# Mutations in a minibinder against the aspartate carbamoyltransferase regulatory chain

The target was the regulatory chain of aspartate carbamoyltransferase from Methanopyrus. Its site comprised an exposed strand edge, a neighbouring helix and loop, and the N-terminal segment. All structures and effects described here were computed, and none came from a binding experiment.

Target sequence: MIVALKVKRIEMGTVLDHLPPGTAPQIMRILDIDPTETTLLVAINVESSKMGRKDILKIEGKILSEEEANKVALVAPNATVNIVRDYSVAEKFQVKPPERVEGFLRCPNPNCITNDEREPVDTVFVRESKKPLEYRCRYCERTVREDQIRELIRPS

Starting binder: RKMTEEEEDEFEAKMVFDAAIRVISQLLQSLPPGLVTIKMKKDENGRYYATIEMTNLEDEDDVKEVIVRLNQ

Co-folded model of the target and the binder:
């Protein structure tokens, strides 16, 4: 049986399931976690009937907002979010790539006004496609593909 | 601007946490399937450190621990 994991139930927090293998560290960085108030558990590269292999991230002590969950979708578009309250799953949903992303991604076009060294404006990206995931910069109209997005995410 | 003691304490905790995440990121390519637990702790001098415990689902006796501290 699964005795070796010994993962305790949590009173309050978030469980991110169905993460692509190897993505949990980047997700931990983008979620601006208060380390004094949280405990993190990561199951790495475990079997998944849904996707073959996966990571699972359990965040004890933090309930993700919808905005934060949407950031996860940029790294892990098929992730399942489980919100836990009072030792029970209170909500369960799949993340959705946001239609509009402001300030979270860097634009790869060095000539974009958002990369102006003096006073850059925040980026605004609008979703062009869900499958494959693609975004377009509202200022210079450069498109970015799913495989480029992870490199463009600004850590919080 | 000079940080308060509380602000310095929070900054230290975040630095230790970020360092722990970097350690995990560096090890992911070589780790077997398993559970990684990250806990923040304070030592007897009030300094933060992190423990990273790594287990192996394919070999329950293969347990590793890494301690992450900031240099003084």
């Amino acid at each position: 049986m699964i005795v070796a994991l010994k993962v305790k139930r949590i009173e309050m927090g978030t469980v991110l399931d169905h993460l692509p293998p190897g993505t949990a560290p980047q997700i931990m960085r983008i979620l601006d976690i208060d380390p004094t108030e949280t405990t993190l558990l990561v199951a790495i590269n475990v079997e998944s009937s849904k996707m073959g292999r996966k990571d699972i991230l359990k965040i004890e002590g933090k309930i993700l907002s919808e905005e934060e969950a949407n950031k996860v979708a940029l790294v892990a578009p098929n992730a399942t979010v489980n919100i836990v309250r009072d030792y029970s799953v209170a909500e369960k949903f799949q993340v959705k790539p946001p239609e509009r992303v402001e300030g979270f991604l860097r634009c790869p076009n060095p000539n974009c006004i958002t990369n102006d060294e003096r006073e850059p404006v925040d980026t605004v990206f609008v979703r062009e496609s869900k499958k494959p995931l693609e975004y377009r910069c509202r200022y210079c109209e450069r498109t970015v593909r799913e495989d480029q997005i992870r490199e463009l995410i600004r850590p919080s | 601007r000079k940080m308060t003691e509380e602000e310095e304490d929070e900054f230290e905790a975040k630095m230790v946490f970020d360092a722990a995440i970097r350690v995990i990121s560096q090890l992911l390519q070589s780790l077997p399937p398993g559970l990684v637990t990250i806990k923040m702790k304070k030592d007897e001098n009030g300094r933060y450190y992190a423990t990273i415990e790594m287990t192996n689902l394919e070999d329950e006796d293969d347990v590793k621990e890494v301690i992450v501290r900031l240099n003084q």

The 72-residue binder paired its first strand with target L40 to I44 and laid its helix against target P25, M28 and R29. Each mutant was made from the best design so far, the incumbent, and compared with it. All mutations were in the binder.

## I21->L + V36->K + Y48->Q

Binder I21 rested on target P25, M28 and R29. V36 formed a backbone hydrogen bond with target V42 and touched I44, while Y48 lay against target T36. The mutant was far inferior by the score and was discarded. No reliable complex emerged. Burying a lysine charge along the paired strand may have been costly, but the three mutations could not be separated.

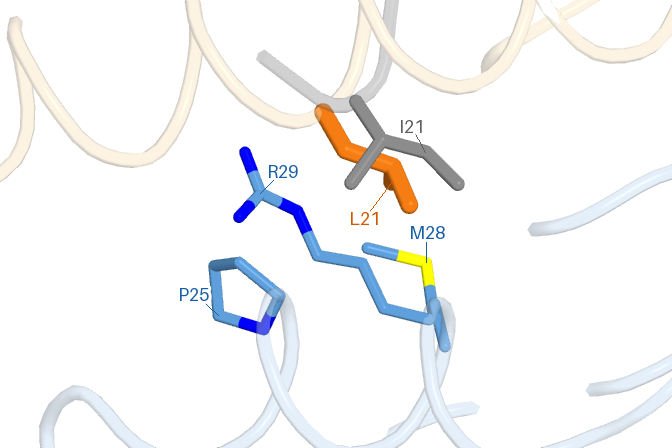
I21->L beside target P25, M28 and R29, with the old side chain in gray, the new one in orange and target residues in blue. Here and below, any dashes link polar atoms that lie close in one sampled model; the text counts only contacts that most of the models share.

## T37->W + M40->L

On the binder's first strand, T37 grazed target L40 and L41, and M40 contacted target P35. Computed binding hardly moved, and the incumbent stayed. W37 lay on target T39 and L41, and L40 reached target P35 and T36, so the added contact brought no evident net benefit.

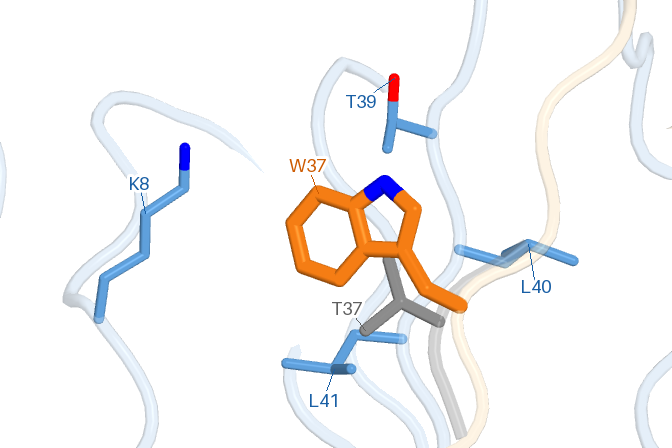
T37->W with target K8, T39, L40 and L41.

## D18->Y + L31->I + L35->I

Binder D18, in the helix, formed a salt bridge with target R29. L31, in the following loop, touched target I44, and L35 sat against target L5, V7 and A43. The modelled interaction got weaker, so the mutations were dropped. Y18 met target S156, I31 hydrogen-bonded through its backbone to target N45, and I35 shifted to target V3 and L41. Either the lost salt bridge or the altered fit at position 35 could have been responsible.

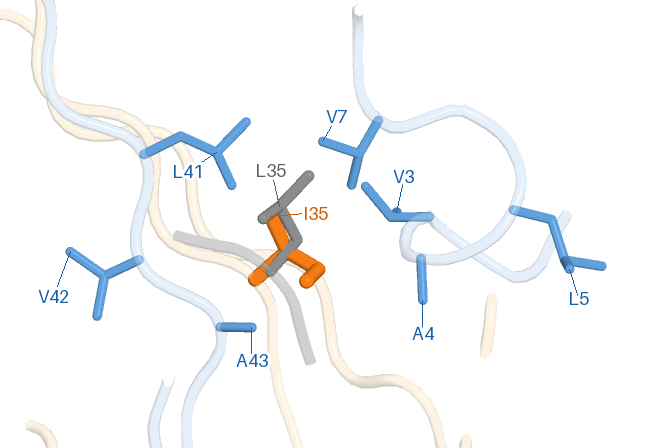
L35->I among target V3, A4, L5, V7, L41, V42 and A43.

## F17->W + R22->A

In the binder helix, F17 covered target P35 and L40, and R22 stood near the like charge of target R29. The mutant was level with the incumbent by the score and was not adopted. W17 kept both contacts, suggesting room for a larger ring. A22 removed the charge pairing without apparent gain.

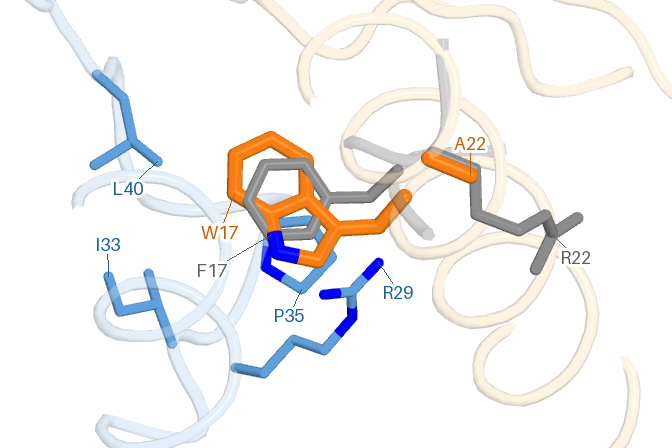
F17->W + R22->A near target R29, I33, P35 and L40.

## A13->H + F17->R + L31->M

Binder A13 lightly brushed target P35 and T36, F17 lay on target P35 and L40, and L31 touched target I44. This mutant was expected to be a much weaker binder and was set aside. Its placement on the target was too uncertain to assign contacts. Putting a charge in place of a ring on a nonpolar patch was one plausible cause.

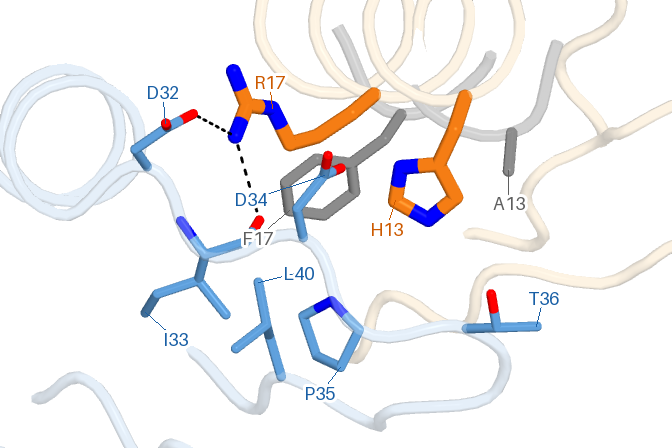
F17->R + A13->H with target D32, I33, D34, P35, T36 and L40.

## S25->N + L35->F

S25, in the binder helix, made marginal contact with target P25, while L35 met target L5, V7 and A43. The modelled interaction was essentially unchanged, and the incumbent remained. N25 settled against target P25, and F35 touched target L5, K6 and A43, apparently an adequate nonpolar substitute for leucine.

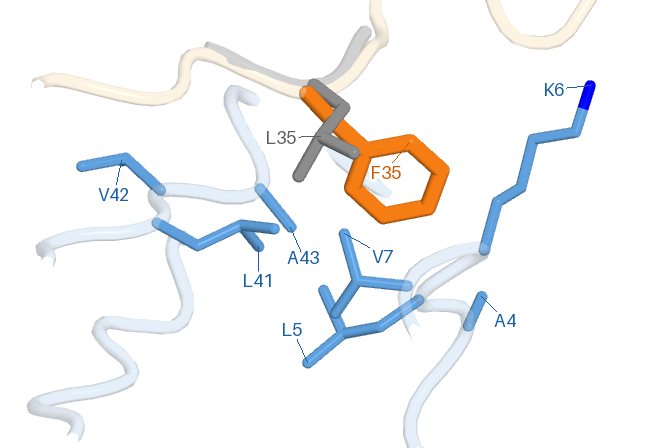
L35->F among target A4, L5, K6, V7, L41, V42 and A43.

## F17->Y + P33->S + T37->E

Binder F17 lay on target P35 and L40, the loop residue P33 touched target N45, and T37 only skimmed target L40 and L41. Computed binding went up, and this mutant became the incumbent.

Y17 kept the ring contacts and added a hydrogen bond to the backbone of target M28. S33 still touched target N45, E37 lay against target L41, and binder P32 gained a backbone hydrogen bond to target N45. Tyrosine probably suited a nonpolar patch bordered by an accessible backbone group, although its contribution was not isolated.

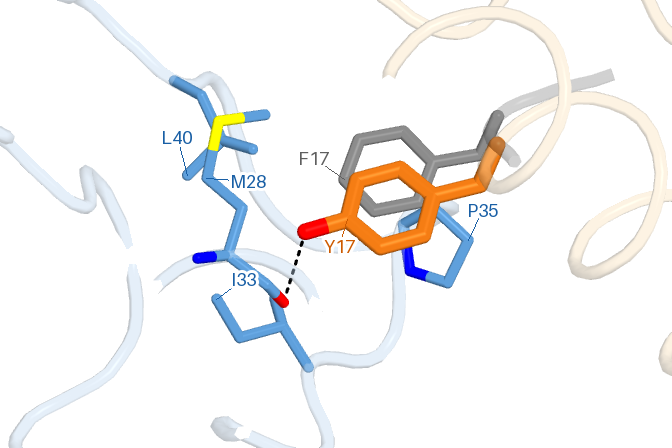
F17->Y with target M28, I33, P35 and L40.

## I24->M + S33->A

Binder I24, in the helix, scarcely reached target P25 and M28, and S33 contacted target N45. The score showed no real difference, so neither mutation was kept. M24 sat more fully on target P25 and M28, but binder V36 and I38 lost packing contacts, possibly offsetting this. A33 still touched target N45, suggesting that the serine hydroxyl was dispensable here.

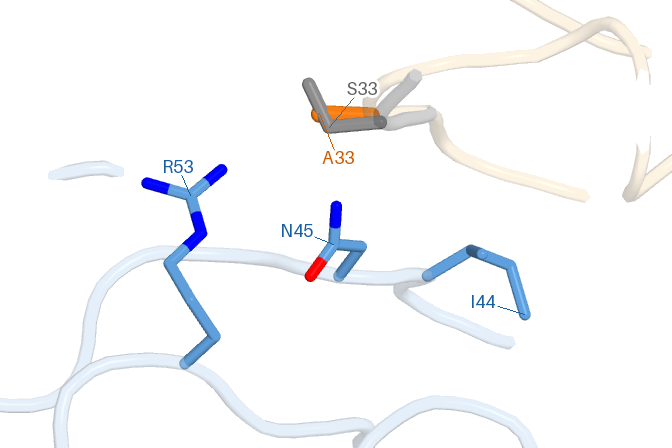
S33->A near target I44, N45 and R53.

## I21->W + S33->H + L35->Y

In the incumbent, I21 contacted target P25, M28 and R29, S33 met target N45, and L35 touched target K6, V7 and A43. Computed binding went down sharply, and the mutant was rejected.

W21 traded target R29 for L40, and binder Y17 lost its hydrogen bond to target M28. H33 stayed on target N45, while Y35 hydrogen-bonded to the backbone of target K6. Since phenylalanine had been tolerated at position 35, crowding by W21 was a reasonable but unproven explanation.

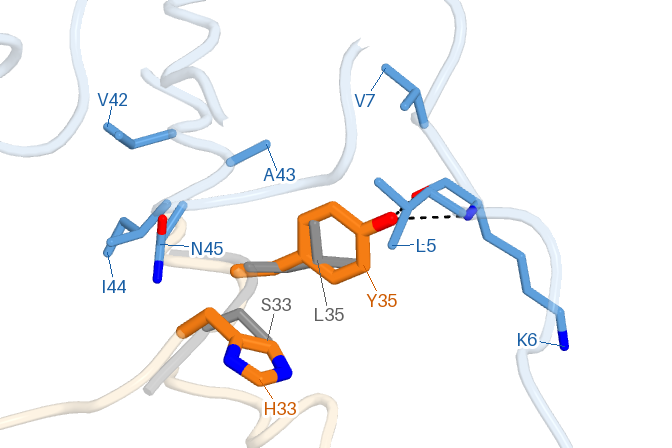
L35->Y + S33->H with target L5, K6, V7, V42, A43, I44 and N45.

## Y17->Q + S25->G

Binder Y17 hydrogen-bonded to target M28 and covered P35 and L40, whereas S25 grazed target P25 and R29. The mutant was inferior by the score and went no further. Q17 retained only the contact with target P35. Loss of the ring probably mattered, and glycine at position 25 may also have destabilized the helix.

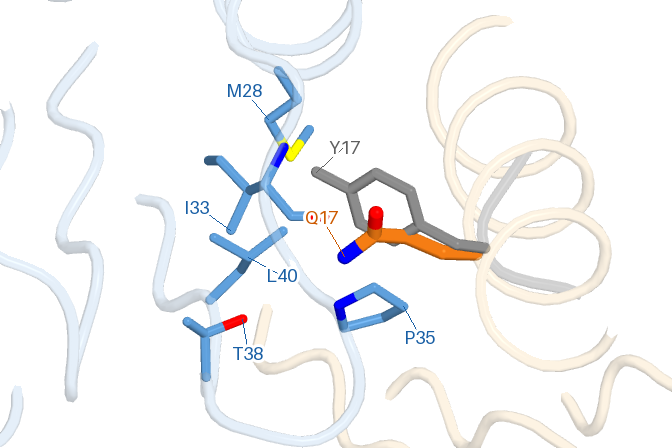
Y17->Q with target M28, I33, P35, T38 and L40.

## Y17->K + G34->A

Binder Y17 again started with its target partners M28, P35 and L40, and G34 paired its backbone with target I44. A weaker binder was expected from this pair, and the incumbent stood. A34 preserved the pairing. K17 hydrogen-bonded to the backbones of target M28 and L31 but no longer covered P35 and L40, suggesting that polar bonds could not replace aromatic packing.

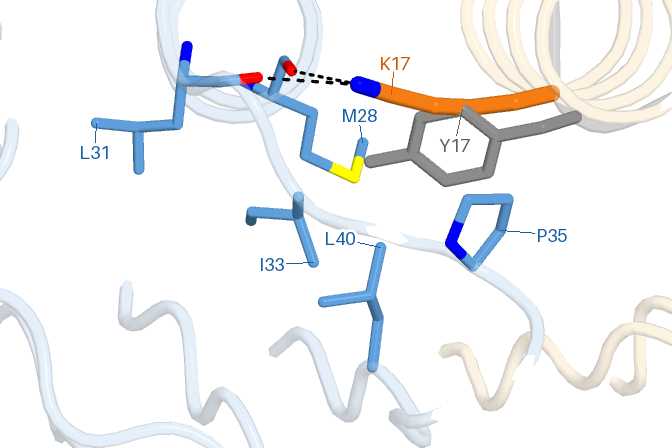
Y17->K with target M28, L31, I33, P35 and L40.

## G34->I + I38->L

Both binder residues belonged to the paired strand, G34 hydrogen-bonding to the backbone of target I44, and I38 to that of target L40, which it also lay against. The modelled interaction got stronger, making this mutant the new incumbent.

Both backbone bonds survived. I34 added side-chain contact with target I44, L38 stayed on target L40, and binder L31 gained contacts with target P21 and N45 as a few nearby ones lapsed. Isoleucine favors strands and offers nonpolar surface that glycine lacks, which may explain the gain, though I38->L could have contributed.

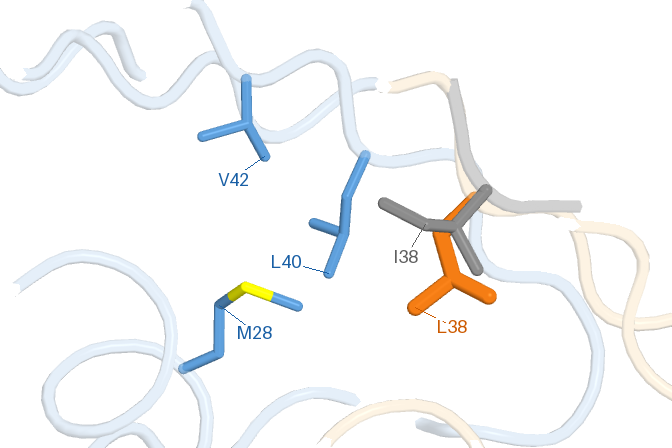
I38->L with target M28, L40 and V42.

## Y48->H + T55->V

On the binder's second strand, Y48 touched target T36, and T55 had no consistent partner on the target. The mutant was superior by the score and replaced the incumbent. H48 stayed on target T36, V55 reached target M1 and I2, and binder Y17 gained packing against target M28. Exchanging a hydroxyl for a methyl group plausibly suited the nonpolar N-terminus, but V55 was not tested alone.

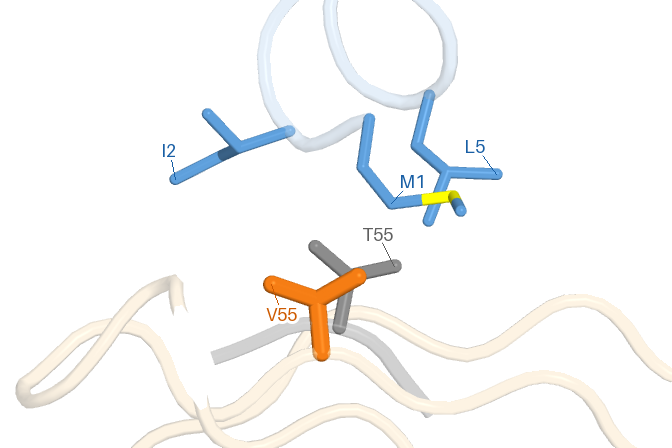
T55->V with target M1, I2 and L5.

## T51->V + E65->R

Neither T51, on the binder's second strand, nor E65, on its third, made lasting contact with the target. Computed binding stayed about the same, and the incumbent was retained. The new side chains also remained off the interface, consistent with their small effect.

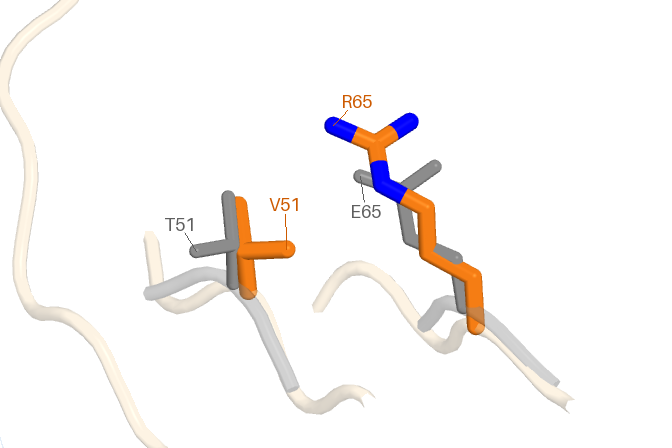
T51->V + E65->R, with no target residue close enough to be drawn.

## S25->A + L35->A + E60->L

Binder S25 brushed target P25, L35 contacted target L5, K6 and A43, and E60, in a loop, lay against target I2. The modelled interaction got much weaker, and the mutations were abandoned. A25 touched target P25, but A35 kept only target A43, and L60 had no stable partner. Reduced contact with the N-terminal segment at both positions was a likely cause.

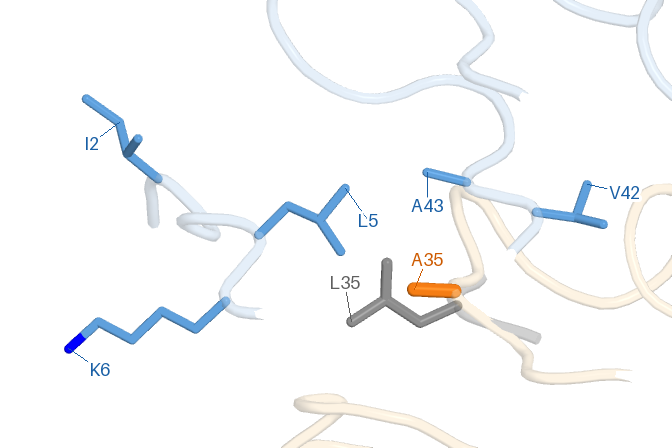
L35->A with target I2, L5, K6, V42 and A43.

## I21->V + E44->S

Binder I21 rested on target P25, M28 and R29, while E44 lay in a loop without regular target contact. The mutant was expected to bind about as well as the incumbent and did not replace it. V21 kept all three contacts and S44 made none, so a slightly smaller branched side chain appeared sufficient at position 21.

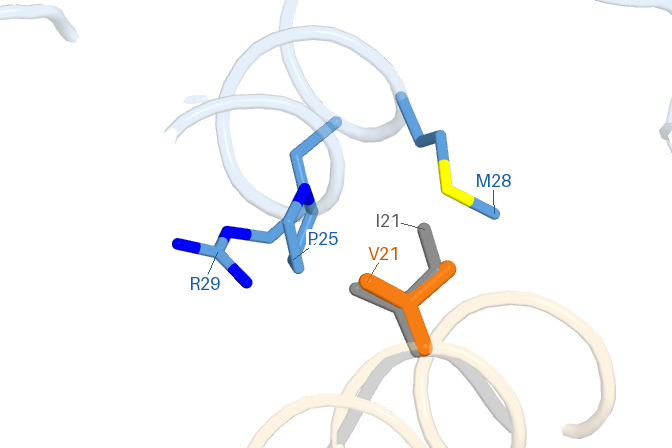
I21->V with target P25, M28 and R29.

## H48->W + E60->L

Binder H48 touched target T36, and E60 touched target I2. Computed binding went down steeply, leaving the incumbent in place. W48 still met target T36, but binder A13 lost that contact, and L60 again failed to engage the target. Both mutants carrying E60->L fared very poorly, which cast suspicion on it without excluding crowding by W48. The contacts alone did not explain so large a drop.

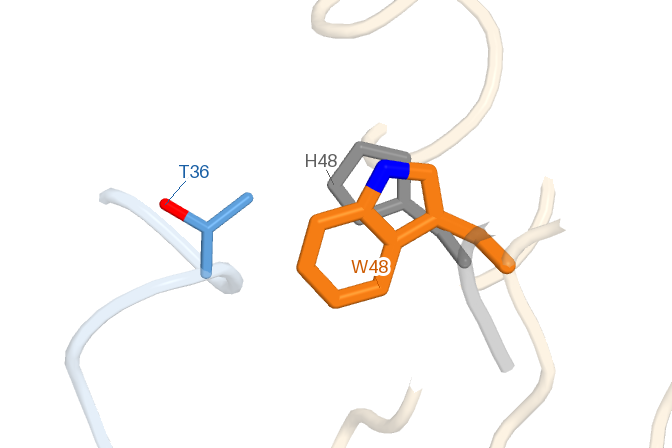
H48->W with target T36.

## The final design

The best design carried F17->Y + P33->S + G34->I + T37->E + I38->L + Y48->H + T55->V. It was far superior to the start by the score, and its interface was predicted with confidence.

Final binder: RKMTEEEEDEFEAKMVYDAAIRVISQLLQSLPSILVELKMKKDENGRHYATIEMVNLEDEDDVKEVIVRLNQ

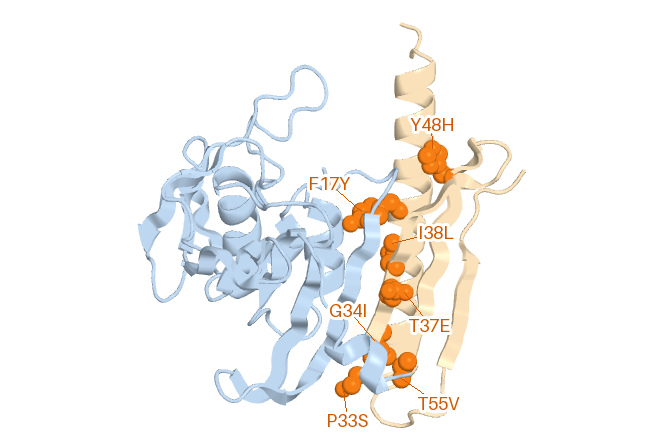
The final complex, with the target in pale blue, the binder in pale orange and side chains that differ from the start as orange spheres.

## What the predictions favored

The predictions favored a binder strand whose positions 34, 36, 38 and 40 paired with the backbones of target I44, V42, L40 and T38, with nonpolar side chains such as I34 and L38. Position 35 suited leucine or phenylalanine against target L5 and A43. In the final model, binder E37 formed a salt bridge with target K8, and S33 hydrogen-bonded to target N45 and R53, although alanine had earlier been tolerated there.

In the helix, position 17 called for an aromatic ring over target P35 and L40, with tyrosine also able to bond to the backbone of target M28. Position 21 suited isoleucine or valine against target P25, M28 and R29. At the target's N-terminus, the favored design placed V55 against M1 and I2 and kept E60.

The predictions argued against non-aromatic polar or charged residues at binder position 17. They also cautioned against lysine at 36, leucine or tryptophan at 21, alanine, isoleucine or tyrosine at 35, leucine at 60, tryptophan at 48 and loss of D18, though each was tested only alongside other mutations.